# Designing a nanobody against an RrF2 family regulator

The target was an RrF2 family transcriptional regulator from Micrococcaceae.

Target sequence, possibly a single domain: MRIRAFDDLVLRVLMVLNSQNSDTQITTQALAERVATPYNHVSKAITSLRKLGLVDARRGRNGGVRLTEAGQSATVGAVLRALDDREDVPDCRSAKGDCALLPACGLRSALHCAREAFYQELDGVLIR

Starting nanobody, numbered sequentially like the target: QVQLQESGGGLVQAGGSLRLSCAASGRTEEIYRMGWFRQAPGTEREFVAAIGRILGFTYYADSVKGRFTISIDKAKNTVYLQMNSLKPEDTAVYYCAAEEVIDEYDDIYYWGQGTQVTVSS

Structure prediction before any mutation:
Amino acid sequence: MRIRAFDDLVLRVLMVLNSQNSDTQITTQALAERVATPYNHVSKAITSLRKLGLVDARRGRNGGVRLTEAGQSATVGAVLRALDDREDVPDCRSAKGDCALLPACGLRSALHCAREAFYQELDGVLIR
Amino acid sequence: QVQLQESGGGLVQAGGSLRLSCAASGRTEEIYRMGWFRQAPGTEREFVAAIGRILGFTYYADSVKGRFTISIDKAKNTVYLQMNSLKPEDTAVYYCAAEEVIDEYDDIYYWGQGTQVTVSS
């Protein structure tokens, strides 16, 4: 099982944010320096984290990025599961079809179960 | 784009309960958070409760913690606000809100028409 580069970046951003005092904000530029990653990639990671409800971001001279209460308690498994968009295979069922008759559907179901088991192993791991 | 339809408001006696519903329709896949705000006459609109669509984390204003419970039915794109132990101070128009993330800083907010909740003493 390979962790995507973007998913790894998201986890590293969360680790940096978790290393801050809970009332400290950090700019996206400072985050990019801390994770040694170009600003645009970190900006996309922050956008993704906002969609997950794990960070807040505010503009202005008193702004920056900080963890939400949810972000402080997030687990590796929960985050990776939420980021999983590698379901590139179309629904094996059409409106009229039956997945039980397709061998490829059986393999995809088995791969789905394996990915879920991977995430379940990480559901107890806090991002620190 | 996104339409929000509230229901469940009404008149209730103090100590009573009421359940609000808000169904989202349209292009809902980008909505990351839904919840409620309220506004009493002569006041600013204030936050009540919200729930994240993806991970299900909940957020409550201090004034409603322990009395209100927010939940979501992802399949129906519907959020619920169970309001227990209602007080006259809870009297307000309750607005459903949904948030869409645009980028690292910007959101779009969608609002319902509001539903009146009146708590008599």

Every structure and effect on binding described here was computed by a prediction model, and none was measured.

## 1. F57W

The change F57W, in the nanobody's CDR2, was predicted to be neutral. Phenylalanine had rested against target L54 and A70, whereas tryptophan kept only A70. A larger aromatic ring seemed acceptable without offering anything extra, so the starting design remained the baseline.

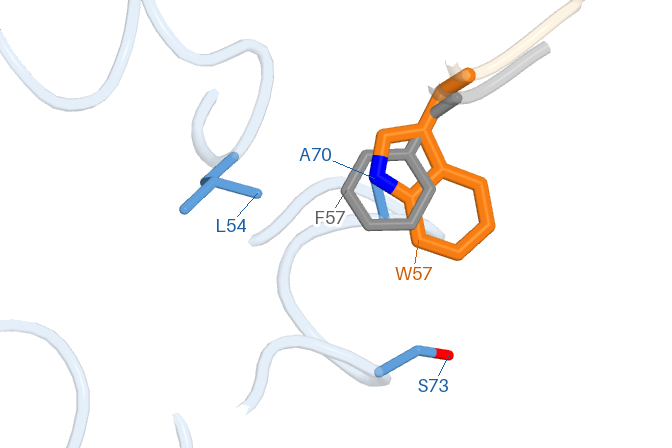
F57W, with the old side chain in gray, the new one in orange, and target L54, A70 and S73 in blue. Dashes in these pictures mark polar contacts in a single prediction; a bond that most other predictions lack is treated as absent in the text.

## 2. V101H

V101H, in CDR3, was strongly disfavored by the calculation. Valine had packed against target R50 and K51, whose long side chains offer nonpolar surface below their charged tips. The candidate could not be placed reliably, so it is only an inference that a polar ring fitted poorly there.

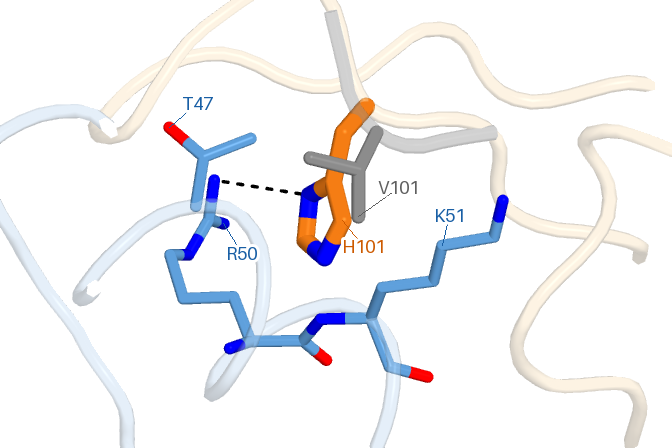
V101H beside target T47, R50 and K51.

## 3. L55R

With L55R in CDR2, the nanobody was predicted to bind much more weakly. Its leucine had made a hydrophobic contact with target L54, and no dependable pose emerged with arginine. Bringing a charge into nonpolar surroundings was a plausible cost.

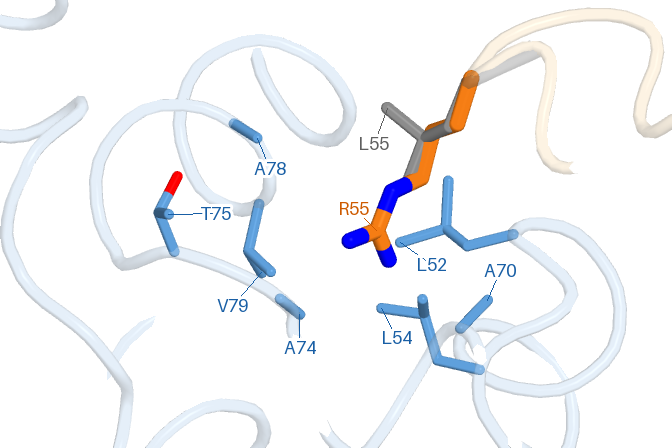
L55R laid onto the baseline pose, near target L52, L54, A70 and A78.

## 4. E104D and Y105W

The CDR3 pair E104D and Y105W came out behind in the prediction. E104 had hydrogen-bonded to target Y39 and S43 and touched I46, while Y105 had bonded to target T28 and lain along A57, R58 and R59. The new pose was uncertain. Aspartate's shorter reach, tryptophan's bulk or both could have been responsible.

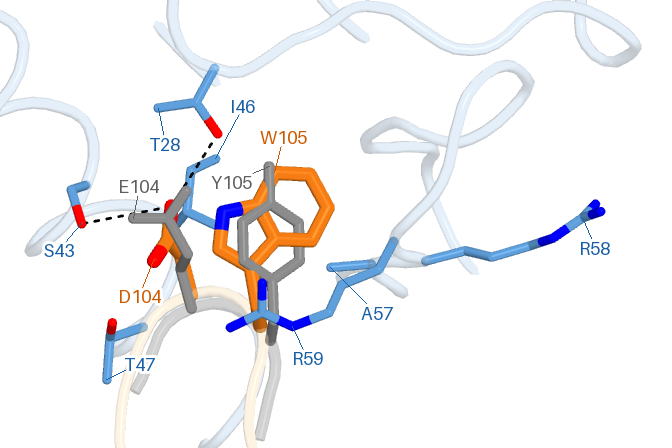
E104D and Y105W with target T28, S43, I46, A57, R58 and R59.

## 5. F57M

Back in CDR2, F57M was predicted to be deleterious. Methionine kept the contact with target A70 but not L54, and nanobody Y59 lost its hydrogen bond to the backbone of target G53. Since tryptophan had also given up L54 without penalty, the position appeared to prefer an aromatic ring to a flexible chain.

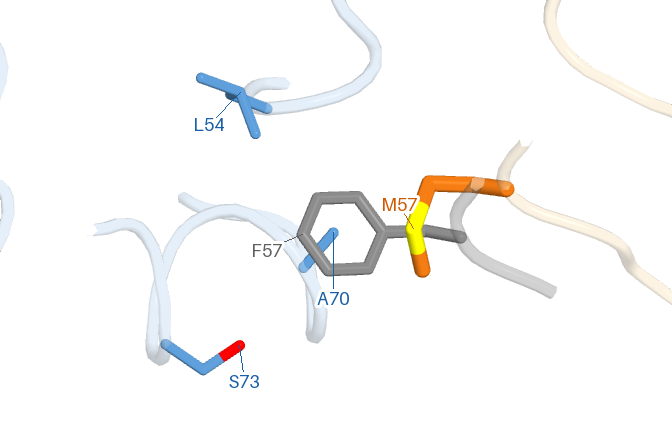
F57M near target L54, A70 and S73.

## 6. Y105F

Y105F, in CDR3, was predicted to be beneficial. Removing the hydroxyl ended the hydrogen bond to target T28, but the ring stayed against target A57, R58 and R59. Its neighbor E104 gained packing against target T28 and a backbone hydrogen bond to R50, suggesting that the loop settled better without the hydroxyl.

In CDR2, F57 lost touch with target L54, and Y59 with target G53. The same losses had accompanied F57M, so they alone could not explain that result. This candidate became the baseline.

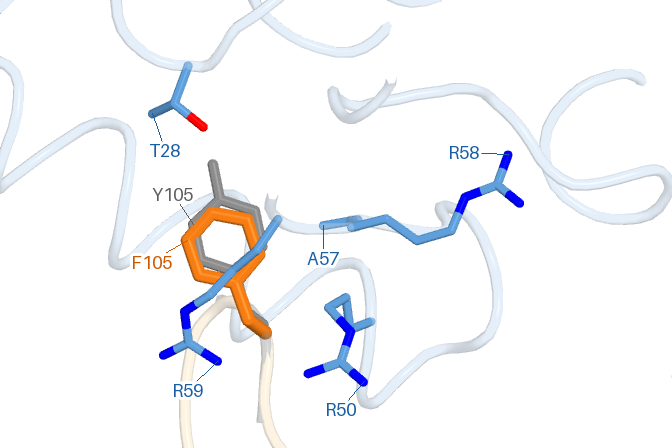
Y105F among target T28, R50, A57, R58 and R59.

## 7. L55I and D107V

Combining L55I in CDR2 with D107V in CDR3 was predicted to be damaging. Isoleucine reached target L52 and A82 as well as L54, and the lost contacts of nanobody F57 and Y59 returned. Valine, however, only grazed target R50, with which D107 had formed a salt bridge.

Elsewhere in CDR3, a backbone hydrogen bond to target R50 passed from D103 to F105, and E104 stopped packing against target T28. The missing salt bridge was a likely cause, although neither change was tried alone.

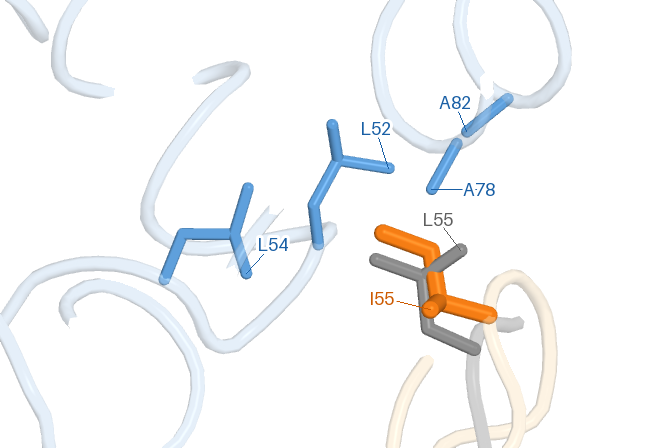
L55I with target L52, L54, A78 and A82.

## 8. D103E and D106S

The candidate carrying D103E and D106S, both in CDR3, fell far behind in the prediction. In the baseline, D103 made a backbone hydrogen bond to target R50, and D106 a salt bridge with target R59. Serine could not supply that charge, but without a trustworthy pose or separate changes, the cause remained unresolved.

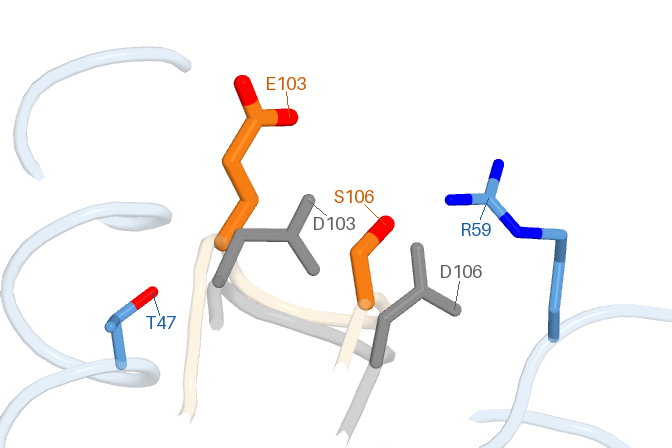
D103E and D106S beside target T47 and R59.

## 9. E30D

E30D, in CDR1, was predicted to be tolerated, with essentially no gain or loss. Both acids formed a salt bridge with target K51, so side-chain length seemed to matter little here. The baseline kept E30.

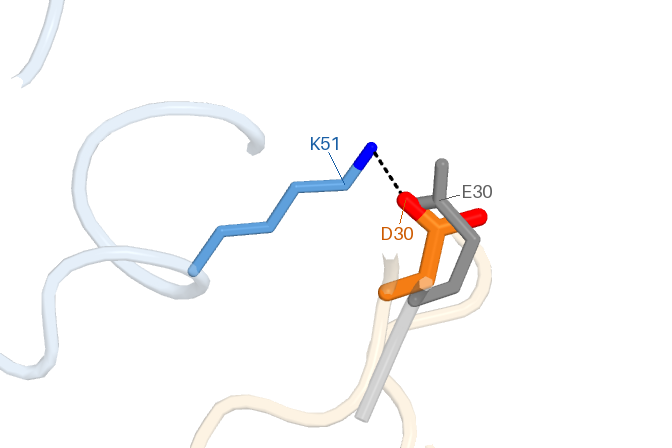
E30D next to target K51.

## 10. V101W

The CDR3 change V101W was predicted to be severely damaging. Valine had sat against target R50 and K51, but the tryptophan candidate found no convincing placement. Taken with the histidine result, this suggested that the site could not accommodate an aromatic ring, even a largely nonpolar one.

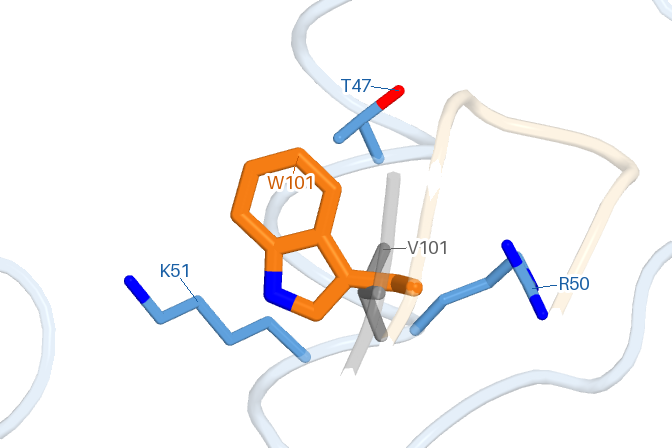
V101W near target T47, R50 and K51.

## 11. L55Y and F105L

Together, L55Y in CDR2 and F105L in CDR3 were heavily disfavored by the calculation. L55 had touched target L54, and F105 had covered target A57, R58 and R59. The new complex was too uncertain to interpret. Tyrosine may have been too large for the first site, or leucine a poor substitute for a flat ring at the second.

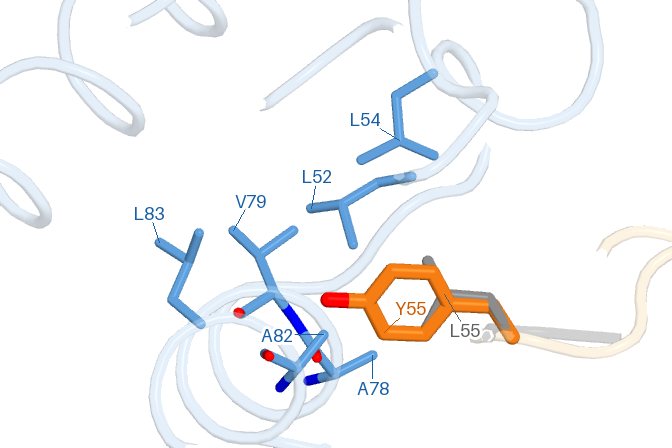
L55Y laid onto the baseline pose, among target L52, L54, A78 and A82.

## 12. E104A

Trimming a CDR3 side chain with E104A gave a candidate predicted to bind more weakly. Alanine retained the contact with target I46 and the backbone hydrogen bonds to T47 and R50, but lost glutamate's hydrogen bonds and packing with target T28 and S43. Nanobody F57 regained target L54, apparently too little to make up for that long polar side chain.

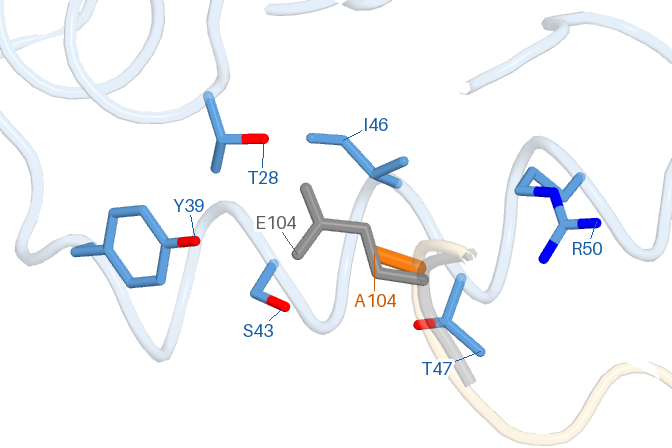
E104A with target T28, Y39, S43, I46, T47 and R50.

## 13. V101I and D107E

V101I and D107E, made together in CDR3, came out ahead in the prediction. The partners were unchanged: I101 packed against target R50 and K51, and E107 kept the salt bridge with R50. Each side chain gained one carbon, which might have improved packing or reach, but the contacts did not reveal which change mattered. Both were carried into the baseline.

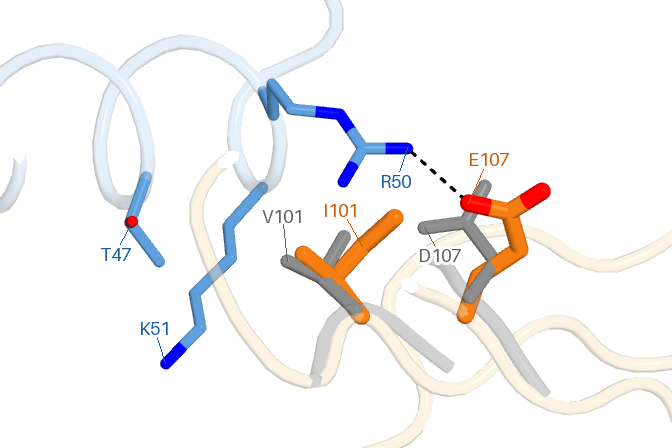
V101I and D107E beside target T47, R50 and K51.

## 14. F57R

In CDR2, F57R was predicted to be highly deleterious. Phenylalanine touched both target L54 and A70 in this baseline, and arginine kept only A70. Tryptophan and methionine had done likewise, so the contacts did not account for the size of the penalty. Arginine probably combined the loss of the ring with an unwelcome charge beside a hydrophobic patch.

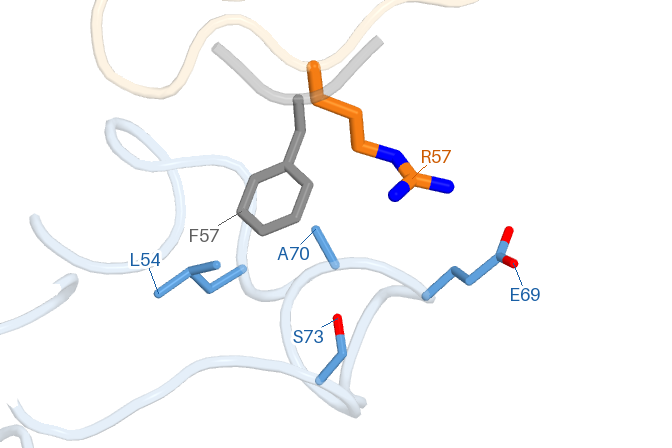
F57R near target L54, E69, A70 and S73.

## 15. Y32D

The CDR1 change Y32D was predicted to be advantageous. Tyrosine had simply leaned on target K51, whereas aspartate kept that contact and added a salt bridge. Nanobody E30 lost its own bridge to this lysine, and I101 gained a backbone hydrogen bond to it. The lysine had thus exchanged acidic partners, perhaps for a better placed one, and Y32D joined the baseline.

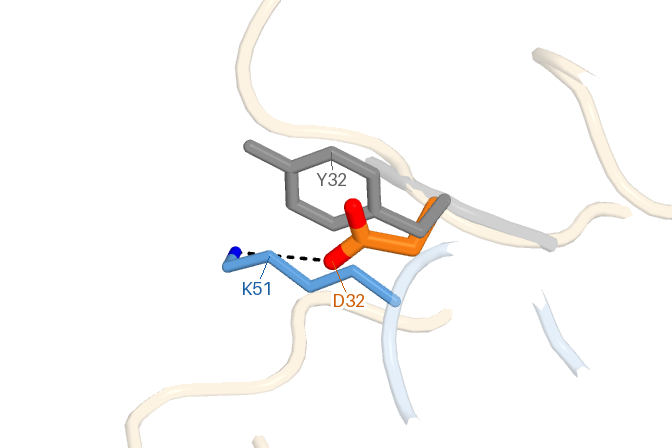
Y32D next to target K51.

## What this target wants from a binder

The best design carried Y32D, V101I, Y105F and D107E. It was predicted to bind much more tightly than the starting nanobody, although confidence in its modelled interface was only moderate.

Final sequence: QVQLQESGGGLVQAGGSLRLSCAASGRTEEIDRMGWFRQAPGTEREFVAAIGRILGFTYYADSVKGRFTISIDKAKNTVYLQMNSLKPEDTAVYYCAAEEIIDEFDEIYYWGQGTQVTVSS

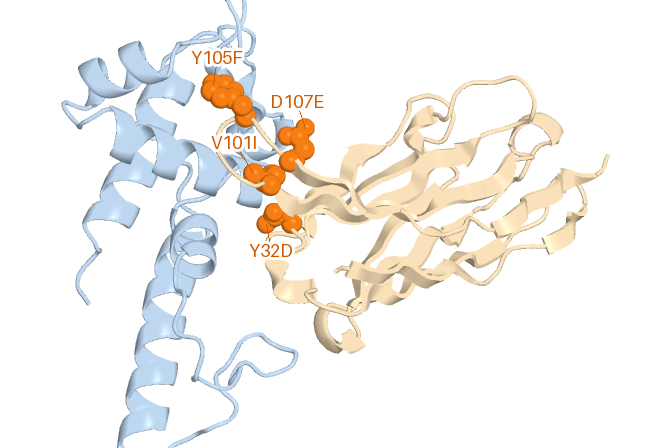
The final complex, with the target in pale blue, the nanobody in pale orange and the changed side chains as orange spheres.

The predictions favored acids facing the target's basic residues: nanobody D32 opposite K51, D106 opposite R59 and E107 opposite R50. Within CDR3, they also favored a branched aliphatic residue at 101 against target R50 and K51, glutamate at 104 to reach target T28 and S43, and phenylalanine at 105 along target A57 to R59. Backbone hydrogen bonds from nanobody I101, D103 and E104 tied this loop to the target's helix.

CDR2 covered a more hydrophobic surface. Nanobody I54 and L55 together met target L52, L54, A78 and A82, while nanobody Y59 bonded to the backbone of target G53. At nanobody position 57, beside target L54 and A70, the calculation preferred an aromatic ring.

The predictions argued against aromatic rings at nanobody position 101, arginine at 55 or 57, methionine at 57 and alanine at 104. Candidates lacking the acid at 106 or 107 were also disfavored, though each carried a second change that may have contributed.